The target is cell wall protein phiA from Eurotiomycetidae.

Target sequence: MKLTSTAALASLAVAATAAPSTPETFGLVAIRSGDAVQYAGFNAALGSIFAGLPKQNATCEGTDSGFATFYIKDGALYLYGSEETQEIYVDRSGMGQGLIGYTTGDNASGPRNSERTGWSIDENNHLVFDGNSLIACPNSIDSAYSIWASAGVANPGGNKDCVGIAARVEKTENPIACTYSS

Starting minibinder sequence: MKYYYMIFVKGILVGEETDTELSVEEIIKKYKDKGYKNQFVIQALSNYTPDDDDNPPKPYTEDDDD

All structures and binding effects described here, however plausible, are computed predictions and not measurements.

Round 1 tests F8V, which is a far poorer predicted binder than the starting sequence. F8, on the binder's first strand, rests against target L99 and W148, whereas the valine variant cannot be placed reliably on the target. Valine is probably too short to reach across this hydrophobic patch. The start remains the parent sequence, the best design so far and the basis for the next round.

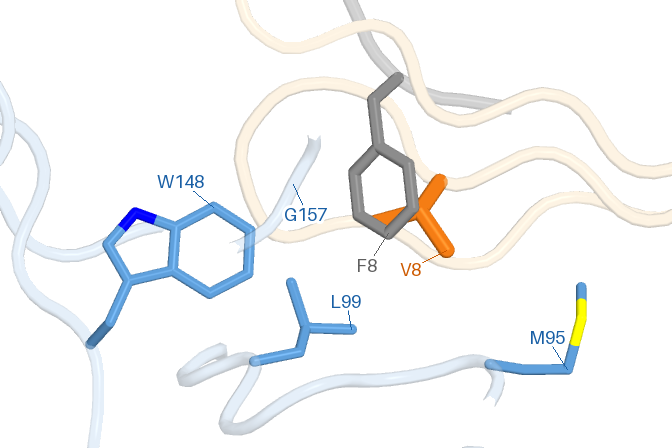
F8V beside target M95, L99, W148 and G157, with the old side chain in gray, the new one in orange and target residues in blue. The close-ups each come from a single predicted structure, whose polar contacts are dashed; the text counts only contacts that most of the models share.

In round 2, Y4Q gives a poorer predicted binder. The first-strand tyrosine lies against target M95 and R112, and glutamine keeps only M95. Binder Q43 also loses its packing with M95, while binder D19 gains a salt bridge to R112. An aromatic ring may suit this site because it offers a broad face to both methionine and arginine.

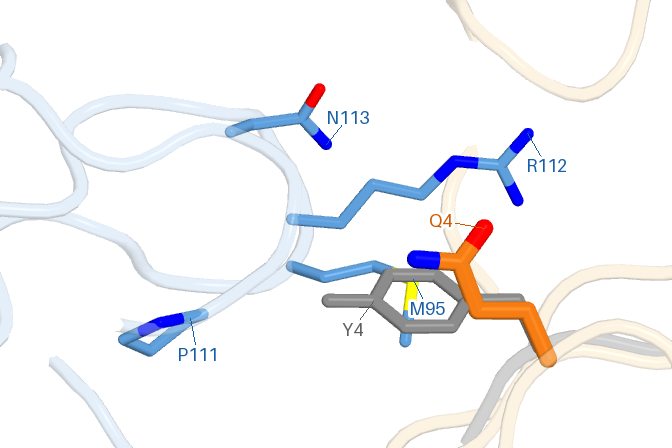
Y4Q with target M95, P111, R112 and N113.

Round 3 combines G11L+L13G+V41S, and the result is a much poorer predicted binder. In the parent sequence, loop residue G11 grazes target S146, W148 and N159, second-strand L13 meets target L99, and third-strand V41 meets target G158. The variant has no dependable docking position. Crowding at the loop and lost hydrophobic contact on the strands are both possible causes.

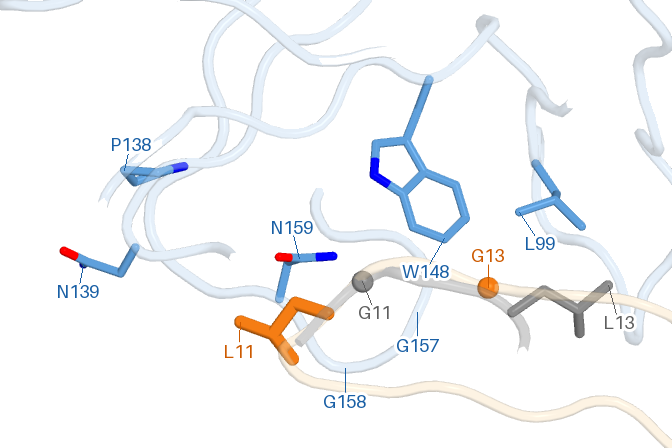
G11L and L13G near target L99, W148, G158 and N159.

F8M+K10S+V41T, in round 4, is a far poorer predicted binder. M8 keeps target W148 but loses L99. In the loop, S10 preserves the backbone hydrogen bond of K10 to target S140 but gives up target I141, and T41 only brushes target G157 and G158. The binder shifts, and its Q43 loses a hydrogen bond to target Q97. Reduced nonpolar contact may be responsible, though no single replacement can be blamed.

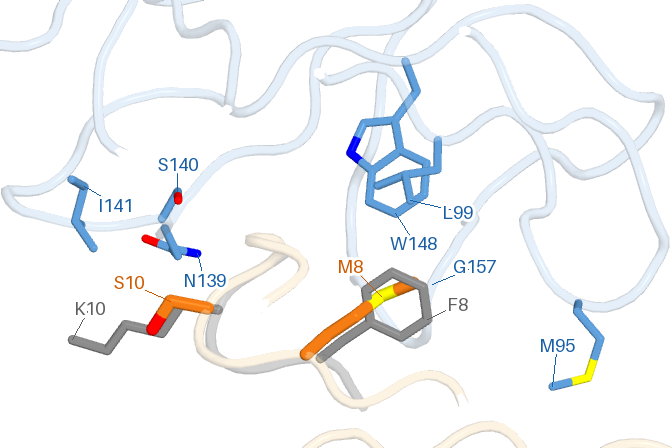
F8M and K10S with target L99, S140, I141 and W148.

Round 5 introduces F8S+I12R+N47S and yields a much poorer predicted binder, with no reliable model of the complex. In the parent sequence, second-strand I12 sits against target F50 and I141, and loop residue N47 only skims target R112. Placing polar side chains at both 8 and 12 plausibly disrupts hydrophobic anchoring, but the individual effects are not separated.

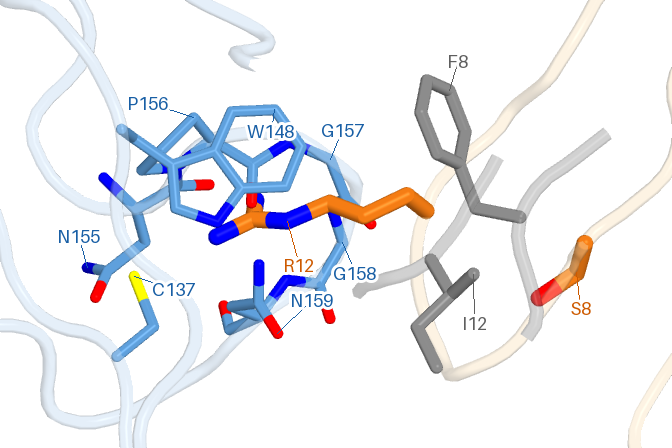
F8S and I12R, laid onto the parent sequence's pose, near target W148, G157, G158 and N159.

With Y4M+G11T+E16Y, round 6 produces a far poorer predicted binder. The replacements remove the ring that meets target M95 and R112, add a branched side chain near target W148, and take away second-strand E16, which touches target P111 and hydrogen-bonds to the R112 backbone. Any of these could matter, and the variant's placement is too uncertain to say which.

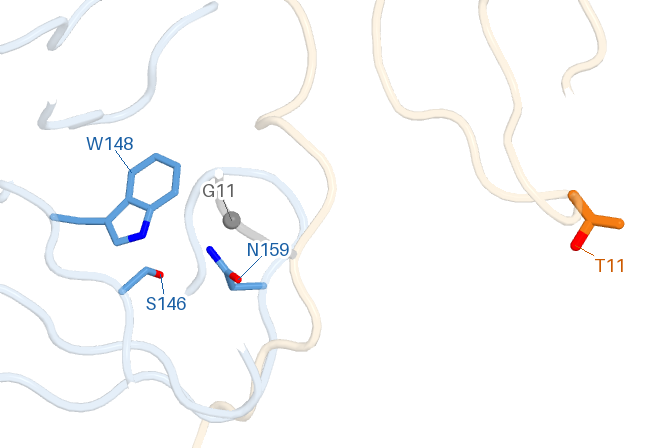
G11T, laid onto the parent sequence's pose, beside target S146, W148 and N159.

Round 7 makes the single replacement K10Y, a much poorer predicted binder. K10 lies along target S140 and I141 and bonds to S140 through its backbone; with tyrosine, no trustworthy arrangement emerges. Tyrosine could in principle make the same backbone bond, so its rigid ring may simply fit this loop less well than a flexible lysine.

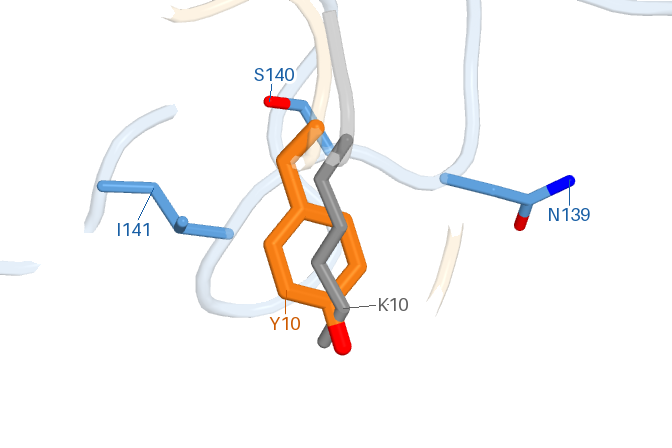
K10Y with target N139, S140 and I141.

In round 8, I42V+A44G+N47D is a comparable predicted binder and is not kept. On the third strand, position 42 has no lasting target contact with either side chain, and position 44 stays at the fringe of target M95. D47 loses a faint contact with target R112, while binder P57 gains one with M95. These positions seem to contribute little in this parent sequence.

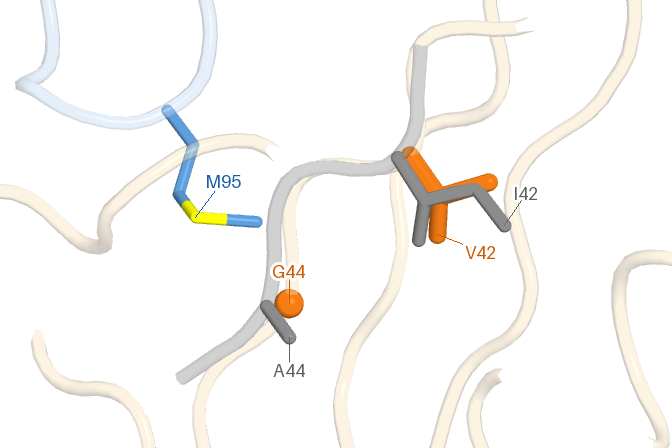
A44G and I42V near target M95.

L13P, in round 9, makes a poorer predicted binder. Proline still meets target L99, as leucine does, and binder P57 gains contact with target G94 and M95, but binder M6 loses target G96. Proline lacks an amide hydrogen and restricts the backbone, so it may distort the second strand even while preserving the local contact.

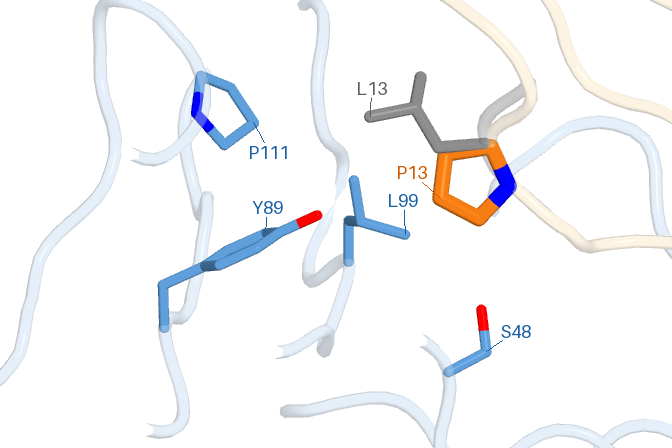
L13P among target S48, Y89, L99 and P111.

Round 10 tests E62V, which is a better predicted binder and becomes the parent sequence. Neither residue at this position in the C-terminal loop makes a steady target contact. Elsewhere, binder D53 gains a salt bridge to target R112 and contact with N113, and binder P57 settles against target M95. The benefit appears indirect, perhaps reflecting a change in how the long loop lies.

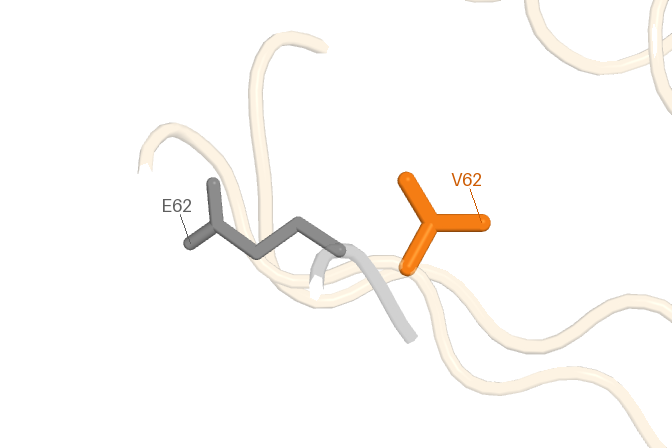
E62V, with no target residue close enough to be drawn.

In round 11, V41L is neither a better nor a poorer predicted binder, and V41 stays. The longer side chain trades target G158 for G157. Binder D53 loses its salt bridge to target R112 and its hydrogen bonds with G94 and N113 at no evident cost, which cautions against crediting those bonds for the previous round's gain.

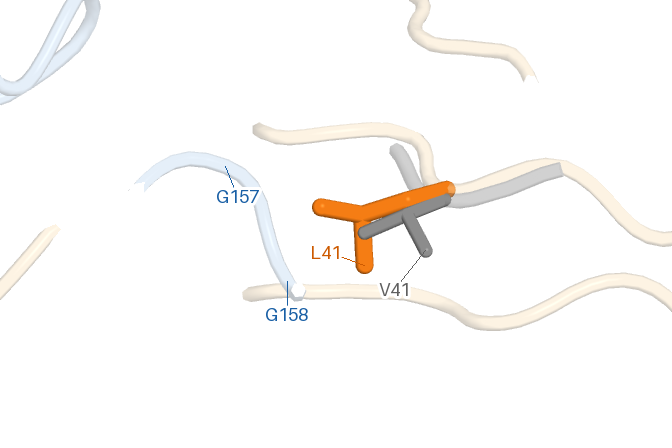
V41L beside target G157 and G158.

Round 12 applies Y4W+L45D+P57Q, giving a better predicted binder, and all three replacements are carried forward. W4 retains target M95 and R112, loop residue Q57 retains target G94 and M95, and third-strand D45 gives up leucine's contact with M95. Binder F40 now meets target G157 and G158, and binder I42 meets M95. Meanwhile, binder V41 leaves G158, and binder E16 and Q43 lose their hydrogen bonds to the target backbone. The third strand seems to present different residues to the target, but the gain cannot be assigned to one replacement.

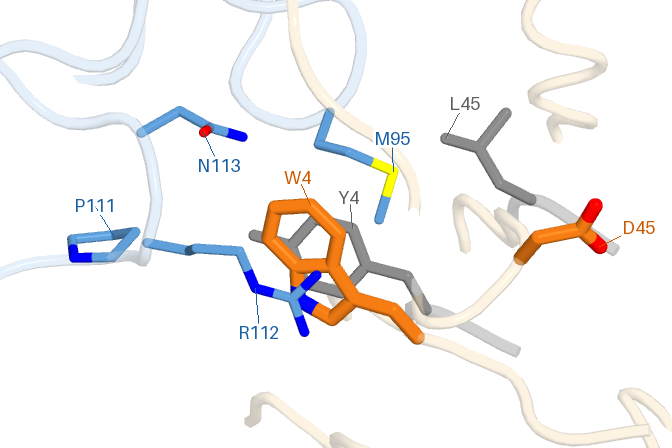
Y4W and L45D with target M95, P111, R112 and N113.

Q57W, in round 13, is an about equally good predicted binder and is not adopted. Tryptophan keeps target G94 but loses M95, while binder F40 gains target Q97. Extra bulk at this loop position appears to bring no net benefit.

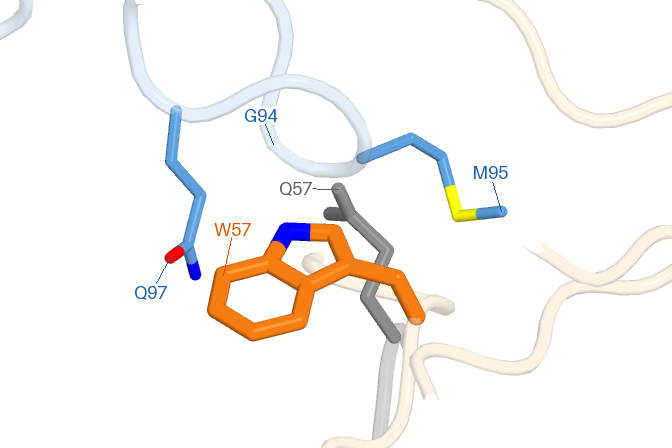
Q57W near target G94, M95 and Q97.

Round 14 tries I12V, a predicted binder on a par with the parent sequence, which keeps I12. Valine touches target F50 and I141 just as isoleucine does, suggesting that either β-branched hydrophobic residue can cover this patch.

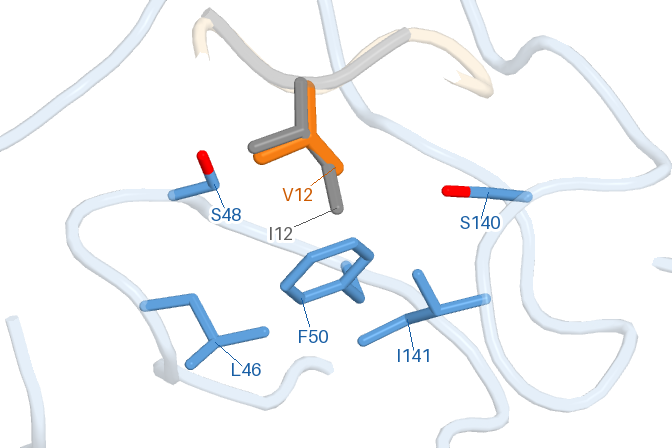
I12V with target L46, S48, F50, S140 and I141.

In round 15, W4L+E16Q+Q43I is a far poorer predicted binder. L4 holds target M95 but loses R112, while Q16 engages target P111 and I43 engages target M95 and Q97 more fully than before. Binder F40 and I42 lose their contacts, although binder V41 regains target G158 and binder Y48 bonds to R112. The result fits a preference for a ring at position 4, as in round 2, but the third-strand changes could also be responsible.

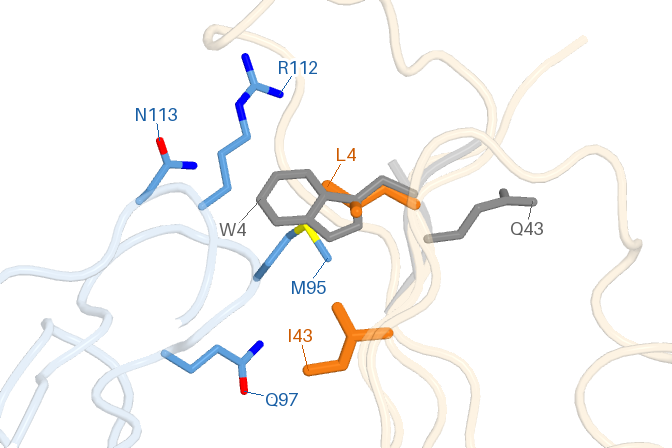
W4L and Q43I beside target M95, Q97, R112 and N113.

Round 16 introduces M6N and gives a similarly good predicted binder, so M6 remains. This first-strand methionine lies against target M95 and P111. Asparagine loses P111 but still touches M95 and adds a hydrogen bond to its backbone, which may offset the lost nonpolar contact.

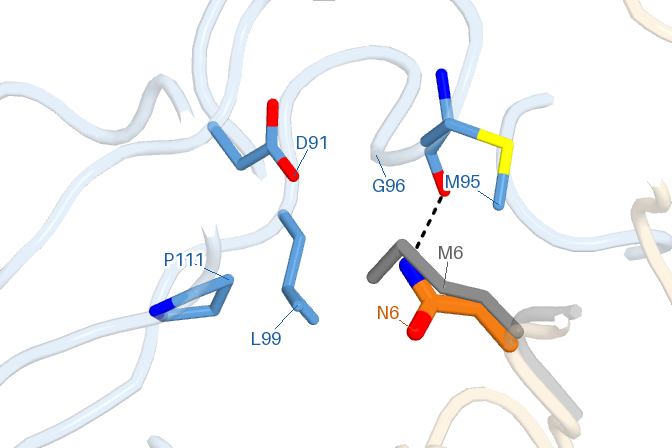
M6N among target D91, M95, G96, L99 and P111.

W4Y, in round 17, is a better predicted binder and becomes the parent sequence. Both rings contact target M95 and R112, but with tyrosine, binder E16 recovers its hydrogen bond to the R112 backbone and binder Y48 reaches target S93. The smaller ring may let these residues settle more favorably. This also suggests that the gain in round 12 comes from L45D, P57Q or both.

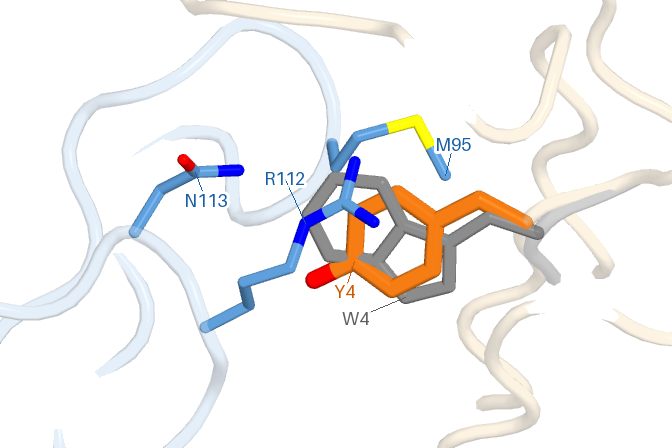
W4Y with target M95, R112 and N113.

Round 18 combines N47K+Y48R+Q57K, and the variant is a poorer predicted binder. In the parent sequence, Y48 rests against target S93 and M95, hydrogen-bonds to the G94 backbone, and bonds to R112 through its own backbone; Q57 meets G94 and M95, and N47 skims R112. None of the new loop residues holds a steady contact. Binder P50 also leaves target S93 and N113, although binder D53 gains backbone hydrogen bonds with G94 and M95. Loss of the ring and added positive charge near R112 are both plausible causes.

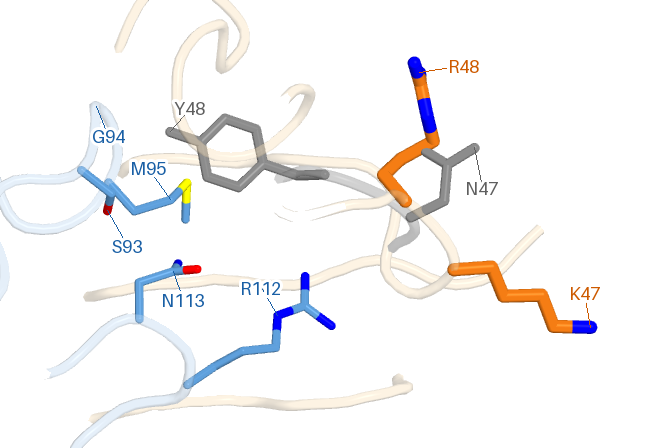
Y48R and N47K near target S93, G94, M95, R112 and N113.

The best design overall is that of round 17, which differs from the start by L45D+P57Q+E62V. It is a far better predicted binder than the starting sequence, and its interface is modelled with confidence.

Final sequence: MKYYYMIFVKGILVGEETDTELSVEEIIKKYKDKGYKNQFVIQADSNYTPDDDDNPQKPYTVDDDD

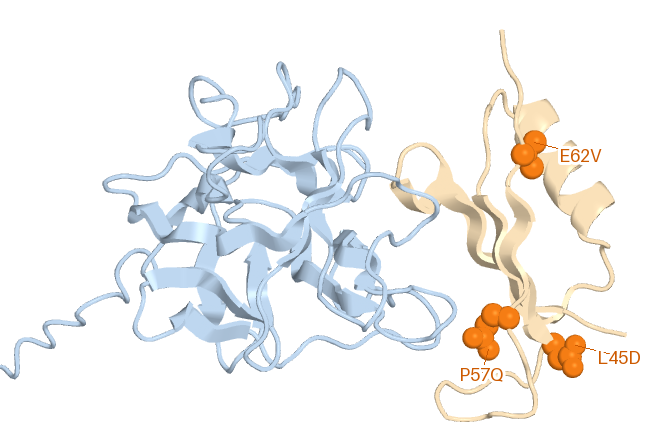
The whole final complex, with the target in pale blue, the binder in pale orange and side chains that differ from the start as orange spheres.

The predictions favor a binder that covers the target's hydrophobic patches and hydrogen-bonds to the loops around them. Binder position 4 does best with an aromatic ring against target M95 and R112, tyrosine ahead of tryptophan. Position 8 favors phenylalanine against target L99 and W148, position 12 accepts isoleucine or valine against target F50 and I141, and position 13 favors leucine over proline at L99. Binder K10 lies along target S140 and I141, binder E16 bonds to the R112 backbone, and position 6 takes methionine or asparagine beside M95.

In the best model, binder F40 covers target G157 and G158, while binder I42, A44, Y48 and Q57 gather around target M95. The predictions also favor D45 together with Q57, and valine at 62, although neither D45 nor V62 steadily touches the target. They disfavor valine at 8, glutamine at 4, tyrosine at 10 and proline at 13. On the weaker evidence of combined replacements, they also argue against enlarging G11, putting a charge at 12, or introducing basic residues together at binder positions 47, 48 and 57.